# Substitutions in a helical minibinder against a Parabacteroides lipocalin-domain protein

The starting design was a 76-residue, three-helix minibinder modelled against a lipocalin/cytosolic fatty-acid binding domain-containing protein from Parabacteroides. Every structure and outcome described here was computed, not measured.

Target sequence: MNLKLTIFTYILLMNTSCIQRDIDKTTIKTIDIDKYMGKWFEIARIDHRFEHNLVGVTAQYTKLPNGKIQVINSGYWNDFSGDFKTAKGVAKITNASEPGKLKVSFFLWFYAEYNIMELDSKNYSYALIGSNTSEYLWILSRTPQLPEETIRLLLNKAEQRGYDISIVKRIKQKE

Starting binder: DDEAASQLLSNLERALDMMEAALGESMAKKDKKLMKKALEKIAEEYADTDLAEEINELLDEMKEALDQMADADDDD

Structure prediction before any mutation:
């Protein structure tokens, strides 16, 4: 067998396996942004290296006079006796026709997608959030605990959108 | 001050994660240059803090992420 052909075939297969996963990132069509503000508890996430050791993760959203949204993300390192970490950012709505699709920045002018894909339209008690790719997914709740039935519903919706829910982790919160 | 350095470290960790999610996108050469200059100024500003080494590690990873992004013209 020709080594150059074998290496080329291997590289081609690796490149096709690295092709971006198709996911449905469509967002909610209407939102009362004032009701969305305030504190949210992170109930579940697709884990990534910078949140990997964080528990008790929360987000605080506050409208700013300039129409943007202050974002304060917080969490504890390893357990609730660990170091308290915070990150401050800014979010904005970039297209009024897509009010559930925001952009968030934690560094200068670099923004990433913040996609409100599911939201409790009645009580604003839970939300399913995505970002640019299938590697980012969060379940947010107004309370530190969310009923198991609700979590399973949101995970089912994420799976229907194309997310890999087998890698979603549940996040510890103070009871 | 240590509180400011800790806050910066947390911001940089999240920003780097977002940059890694966006490696397939493009950025204008001028924007990459401005960001790299900002990273260098941050390194200088926090050089005398207890967290300087951790901050510099993240700044170096962010420079590498910027280098991996494709170059774009002004109208990306």
């Amino acid at each position: 067998m020709n080594l150059k052909l074998t290496i080329f075939t291997y590289i081609l297969l690796m490149n096709t396996s690295c092709i971006q996963r198709d996911i449905d990132k469509t967002t909610i069509k209407t939102i009362d942004i004032d009701k969305y503000m305030g504190k949210w508890f992170e109930i579940a996430r697709i884990d990534h290296r910078f949140e990997h050791n964080l528990v008790g993760v929360t987000a605080q959203y506050t409208k700013l006079p300039n129409g943007k949204i202050q974002v304060i993300n917080s969490g504890y390192w390893n357990d609730f006796s660990g170091d308290f970490k915070t990150a401050k950012g800014v979010a904005k709505i970039t297209n009024a026709s897509e009010p559930g699709k925001l952009k968030v920045s934690f560094f200068l002018w670099f923004y990433a997608e913040y996609n409100i894909m599911e939201l409790d339209s009645k009580n604003y008690s839970y939300a399913l959030i995505g970002s640019n790719t299938s590697e980012y997914l969060w379940i947010l709740s107004r309370t530190p605990q969310l009923p198991e039935e609700t979590i399973r519903l949101l995970l089912n919706k994420a799976e229907q959108r194309g997310y890999d829910i087998s890698i979603v982790k549940r996040i510890k919160q103070k009871e | 001050d240590d509180e400011a350095a800790s806050q910066l470290l947390s911001n940089l960790e999240r920003a780097l994660d977002m940059m890694e999610a966006a490696l397939g996108e493009s950025m204008a050469k001028k924007d990459k240059k401005l960001m790299k200059k900002a990273l260098e100024k941050i390194a200088e500003e926090y050089a005398d803090t207890d967290l300087a080494e951790e901050i510099n590690e993240l700044l170096d990873e962010m420079k590498e992420a910027l280098d991996q992004m494709a170059d774009a013209d002004d109208d990306d």

The binder's first helix ran from the target strand bearing Thr86 past target Phe106 to target His48, Phe50 and Tyr136. Its second helix covered a hydrophobic target loop containing Phe107, Trp109 and Phe110. Binder Glu20 and, on the third helix, Glu61 formed salt bridges with target Arg49. Each round altered the binder and was compared with the best design so far, the working design.

## Round 1: threonine in place of Ser10, glutamine in place of Met18, phenylalanine in place of Met35

These substitutions appeared beneficial to predicted binding and entered the working design. Thr10 traded serine's hydrogen bond for broader packing on target Lys85 to Ala87. Gln18 kept methionine's contacts while hydrogen-bonding to the backbone of target Val104. Phe35 extended its reach from target Trp109 and Phe110 to Phe107 and Leu108, as suits a ring among hydrophobic neighbours. Their individual contributions could not be separated here.

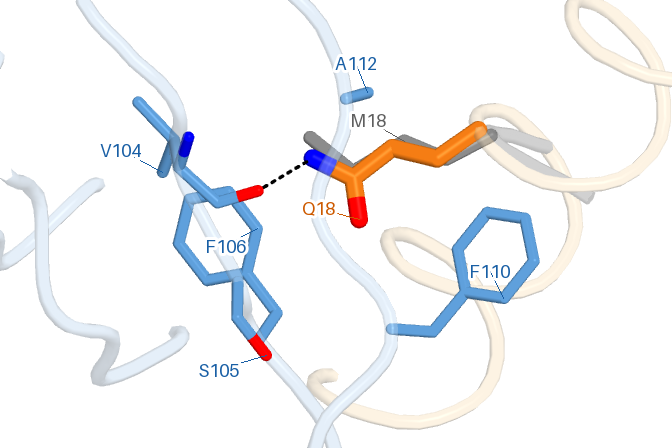
Glutamine in place of Met18 near target Val104, Phe106 and Ala112, with the old side chain gray, the new one orange and target residues blue. Dashes in these pictures mark polar contacts in a single prediction; the description keeps to bonds found in a majority of the models.

## Round 2: glutamate in place of Met19, glutamate in place of Leu39, methionine in place of Leu59

With these changes, the binder was predicted to bind far more loosely, and no reliable pose emerged. Met19 had rested on target Phe110 and Leu39 on target Phe107, while Leu59 made no consistent contact. Burying carboxylates against aromatic rings was the likely problem.

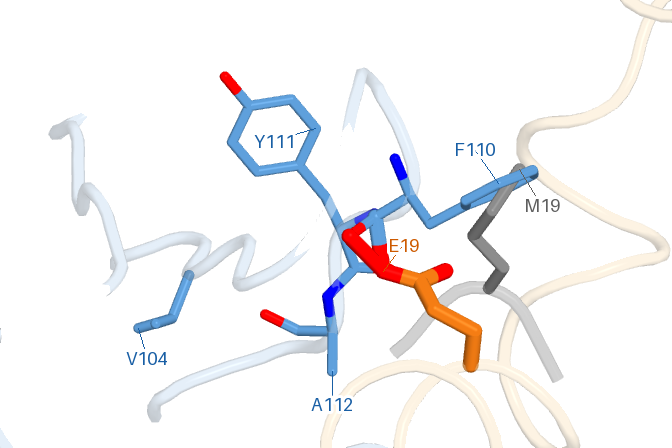
Glutamate in place of Met19, with target Phe110, Tyr111 and Ala112.

## Round 3: tryptophan in place of Glu13, tyrosine in place of Phe35, proline in place of Ala38

This variant came out far behind the working design in the predictions. The pose shifted. Trp13 added target Trp77 to its Phe50 contact, but Tyr35 retained only Trp109 of the target loop, and Pro38 moved from target Trp109 to Leu108. Proline may have distorted the second helix, though no single cause was isolated.

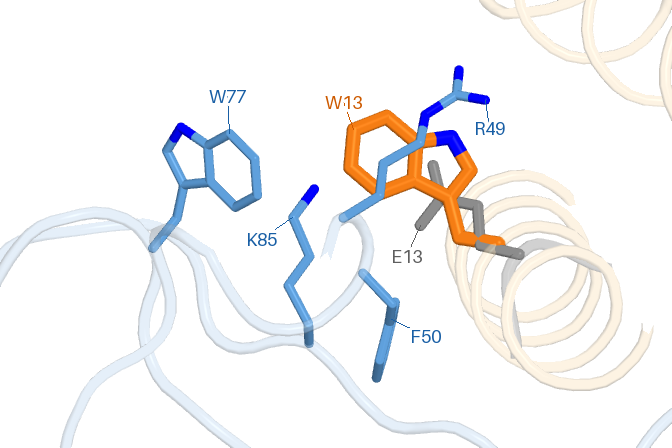
Tryptophan in place of Glu13, with target Phe50, Trp77 and Lys85.

## Round 4: valine in place of Leu8

Valine loosened the binder's modelled grip. Leu8 had lain against target Phe107, and the shorter side chain, apparently unable to reach, made no lasting target contact.

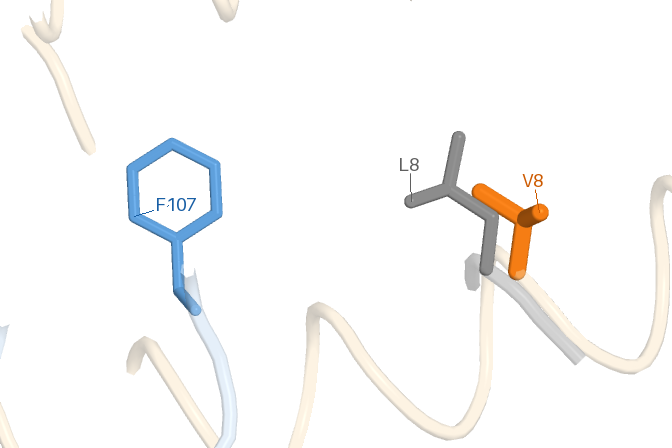
Valine in place of Leu8, with target Phe107.

## Round 5: tryptophan in place of Asp17

Predicted affinity diminished with tryptophan here. Asp17 had hydrogen-bonded to target His48 and, through its backbone, to target Tyr136. Trp17 packed on target His48, Phe50, Tyr136 and Trp138 but made neither bond, suggesting that polar pairing mattered more than extra surface.

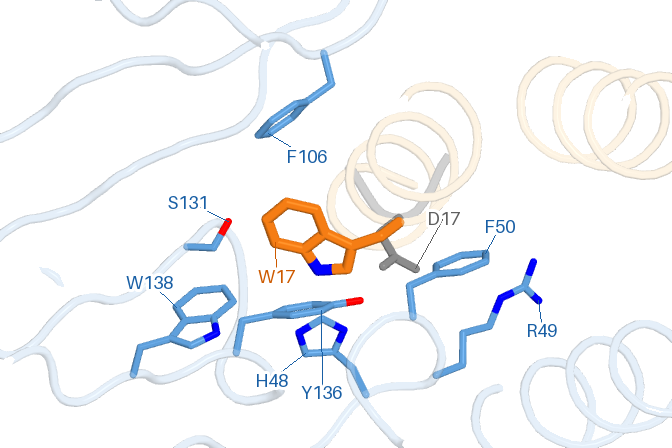
Tryptophan in place of Asp17, with target His48, Phe50, Tyr136 and Trp138.

## Round 6: tryptophan in place of Arg14

This variant was predicted to bind worse. Arg14 had packed on target Ala87 and Phe106 and formed a salt bridge with target Glu51. The indole touched more of the target, including Phe50 and Leu54, but lost the charge pairing, and binder Asp17 lost its backbone bond to target Tyr136. Bulk seemed a poor replacement for arginine's polar tip.

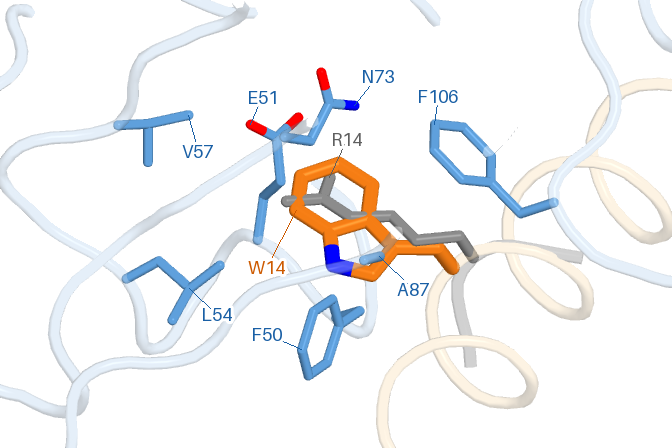
Tryptophan in place of Arg14, with target Phe50, Glu51, Asn73 and Phe106.

## Round 7: phenylalanine in place of Met19

Phenylalanine appeared to benefit computed binding and was carried forward. Both side chains contacted only target Phe110, though a rigid ring may have fitted it better. Elsewhere, binder Thr10 and Arg14 replaced Leu16 and Leu58 against target Phe50, so the gain may have been partly indirect.

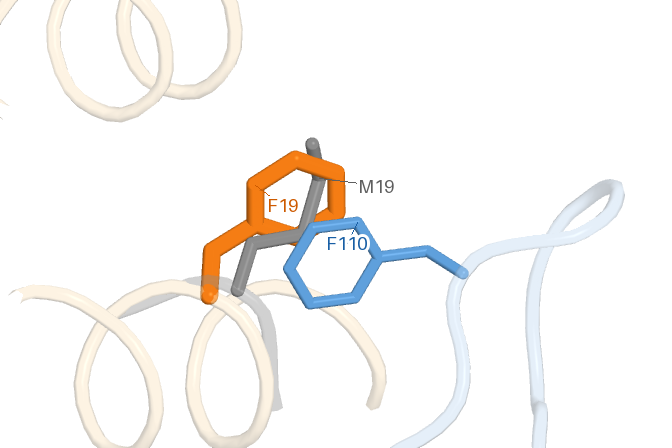
Phenylalanine in place of Met19, with target Phe110.

## Round 8: valine in place of Leu9, aspartate in place of Glu13, isoleucine in place of Arg14

Once these were introduced, modelled binding became much looser. Position 9 made no stable contact either way. Asp13 switched its salt bridge from target Lys85 to Arg49. Ile14 kept arginine's packing but lost the hydrogen bond it now made to target Asn73, and binder Ala15 and Gln18 stopped packing on target Phe106.

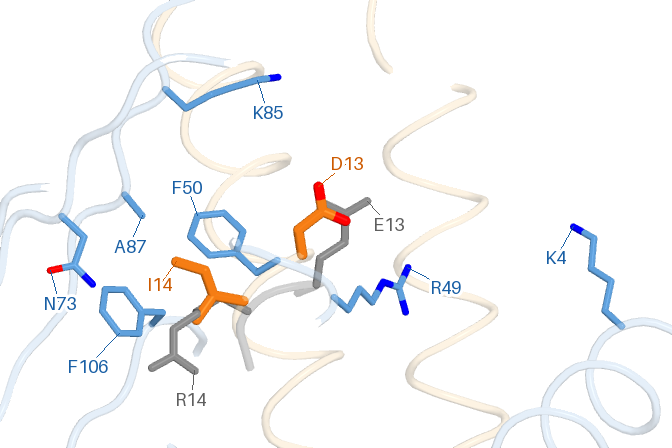
Isoleucine in place of Arg14 and aspartate in place of Glu13, with target Arg49, Asn73, Lys85 and Phe106.

## Round 9: glycine in place of Glu20, methionine in place of Leu34, aspartate in place of Glu61

The predictions put this variant far behind the working design. Met34 stayed on target Trp109, as leucine had, but Gly20 and the shortened Asp61 both lost their salt bridges to target Arg49. That loss was a plausible cause, and glycine may also have destabilised the first helix.

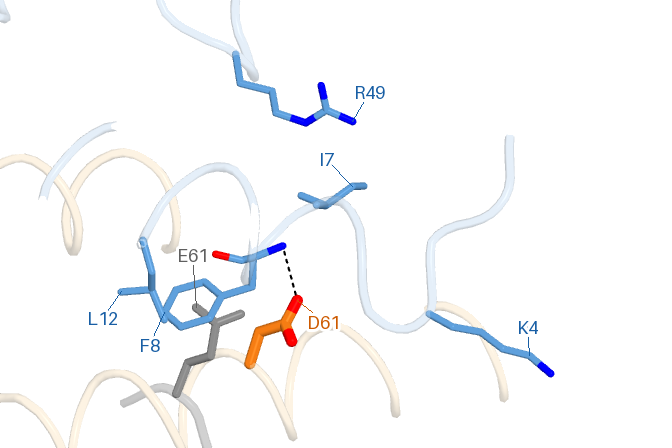
Aspartate in place of Glu61, with target Ile7, Phe8 and Arg49.

## Round 10: isoleucine in place of Arg14

Isoleucine alone greatly loosened the predicted grip, enough to suggest it explained much of round 8. It retained target Phe50 and Phe106 but lost Ala87 and the Asn73 hydrogen bond, and binder Ala15 and Gln18 again lost their packing on target Phe106. Like tryptophan, it lacked the long, charged side chain this site seemed to prefer.

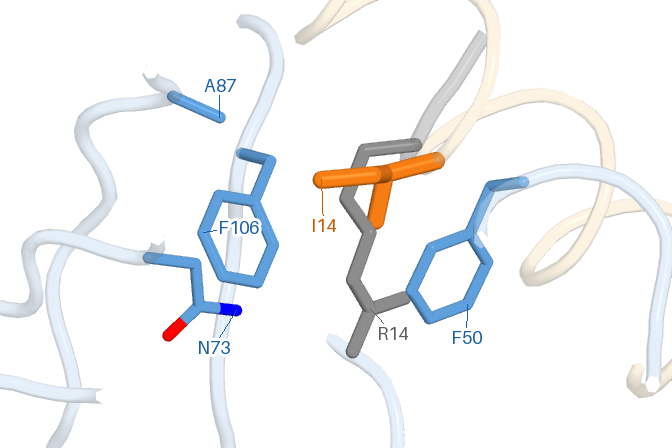
Isoleucine in place of Arg14, with target Phe50, Asn73, Ala87 and Phe106.

## Round 11: lysine in place of Leu34, glutamate in place of Ala38, phenylalanine in place of Leu59

Computed affinity improved, and all three joined the working design. Lys34 only grazed target Trp109, where leucine had packed, but the longer Glu38 added target Leu108 to its Trp109 contact. Phe59 settled against target Phe107, which leucine had hardly reached. Lys34 and Glu38, a helical turn apart, might also have stabilised each other, but no substitution could be credited alone.

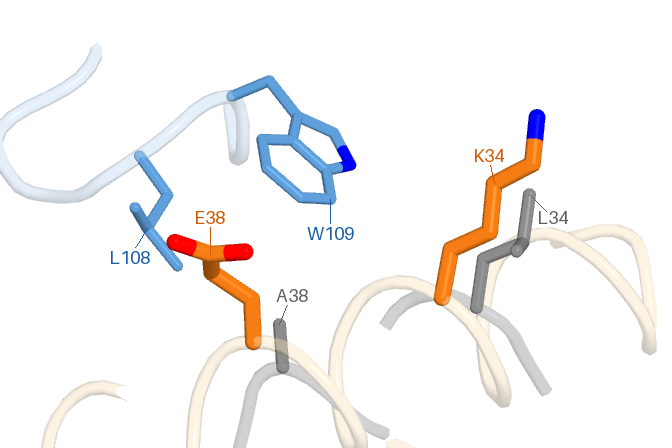
Glutamate in place of Ala38 and lysine in place of Leu34, with target Leu108 and Trp109.

## Round 12: glutamate in place of Gln7, histidine in place of Phe19, phenylalanine in place of Glu57

This variant was expected to bind far worse and could not be placed with confidence. Gln7 had hydrogen-bonded to the backbone of target Thr86, and glutamate lacks its amide donor. Histidine put a polar ring where Phe19 had met target Phe110. Either could have mattered, whereas Glu57 had made no regular contact.

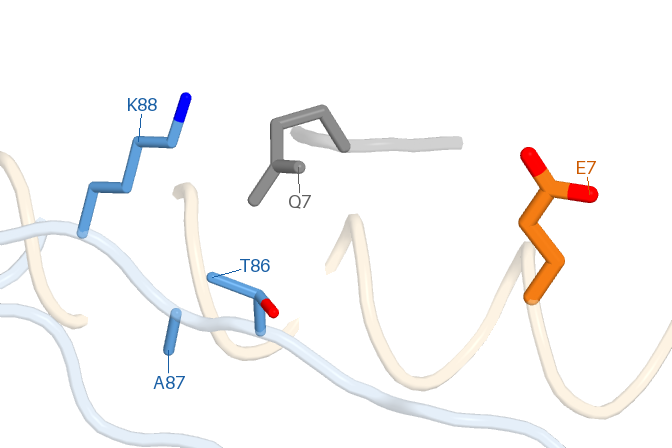
Glutamate in place of Gln7, laid onto the earlier design's pose, with target Thr86, Ala87 and Lys88.

## Round 13: tryptophan in place of Phe35

Tryptophan appeared strongly detrimental to predicted binding. It touched the same target residues, Phe107 to Phe110, so its own contacts did not explain the result. Binder Arg14 lost its hold on target Phe50 and Asn73, hinting that the larger ring nudged the first helix out of position.

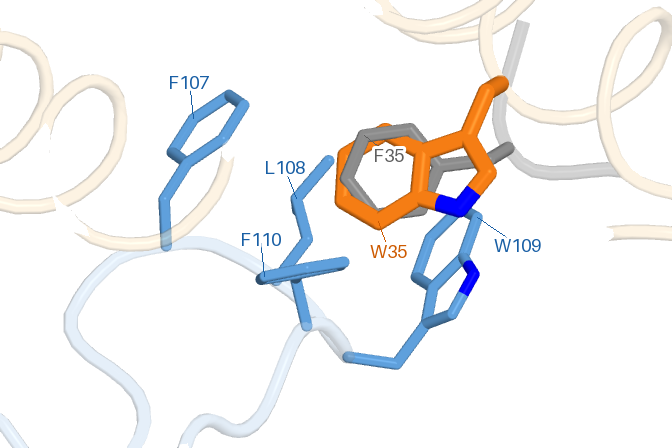
Tryptophan in place of Phe35, with target Phe107, Leu108, Trp109 and Phe110.

## Round 14: methionine in place of Glu61

With methionine here, the binder was modelled as binding more loosely. The salt bridge to target Arg49 gave way to glancing contacts with target Phe8 and Phe50. Together with round 9, this suggested that the position needed both charge and reach.

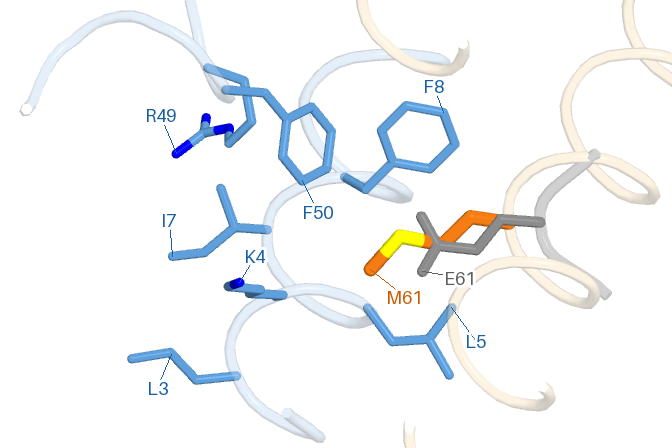
Methionine in place of Glu61, with target Phe8, Arg49 and Phe50.

## Round 15: methionine in place of Phe19, methionine in place of Phe35, alanine in place of Glu38

Restoring these starting residues left the variant far behind in predicted binding. Met19 still met target Phe110, but Met35 lost target Phe107 and Phe110, and Ala38 lost target Leu108. Thinner coverage of the loop probably contributed.

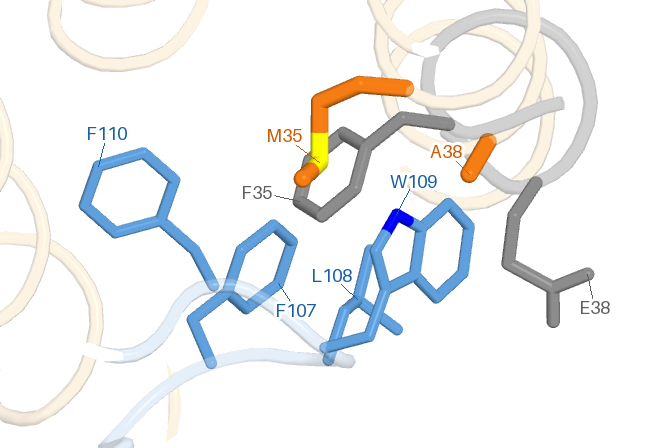
Methionine in place of Phe35 and alanine in place of Glu38, with target Phe107 to Phe110.

## Round 16: glutamine in place of Phe35

Glutamine greatly weakened the computed grip, leaving no dependable pose. Phe35 had spanned target Phe107 to Phe110, and a polar amide was presumably ill suited to that hydrophobic surface.

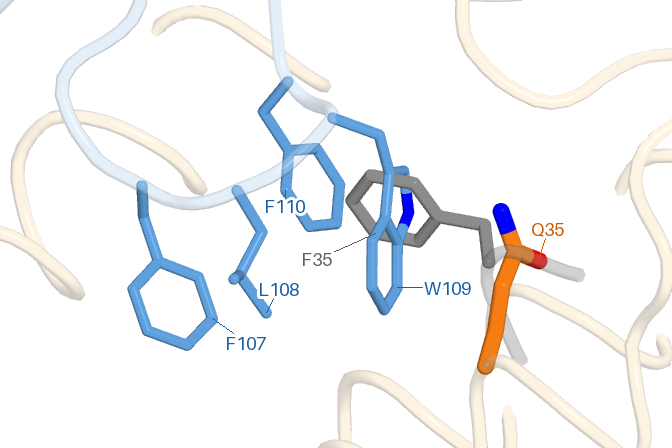
Glutamine in place of Phe35, with target Phe107 to Phe110.

## The final design

The best design came from round 11, carrying Thr10, Gln18, Phe19, Lys34, Phe35, Glu38 and Phe59. It was predicted to bind far better than the start, with a confidently modelled interface.

Final binder: DDEAASQLLTNLERALDQFEAALGESMAKKDKKKFKKELEKIAEEYADTDLAEEINELFDEMKEALDQMADADDDD

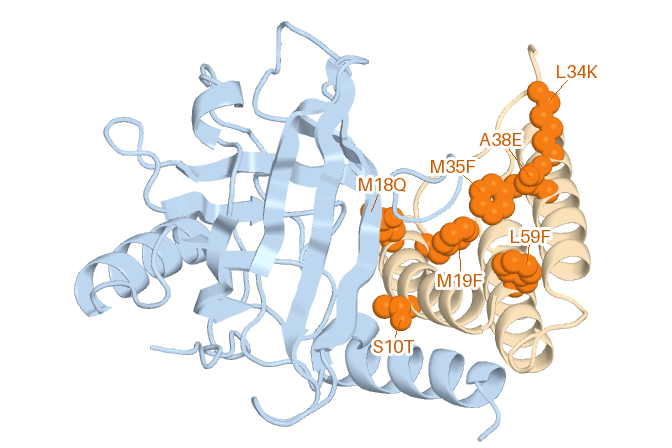
The whole final complex, with the target pale blue, the binder pale orange and side chains that differ from the start as orange spheres.

## What this target wants from a binder

The predictions favored close hydrophobic coverage of the target loop from Phe107 to Phe110. Binder Phe35 spanned it, Phe19 met target Phe110, and binder Leu8, Leu39 and Phe59 helped surround target Phe107. Size mattered, since valine at binder position 8 and tryptophan at 35 both fared worse.

Beside that patch, they favored polar partners: binder Arg14 near target Asn73, Asp17 near target His48, and Glu61 paired with target Arg49. Binder Gln18 bonded to the target backbone, though it was never tested alone.

They argued against polar side chains at binder position 35 and, from combined changes only, at 19 and 39, as well as proline or glycine within the helices. They also disfavored trading the polar residues at 14, 17 and 61 for hydrophobic ones, even when the replacement touched more of the target.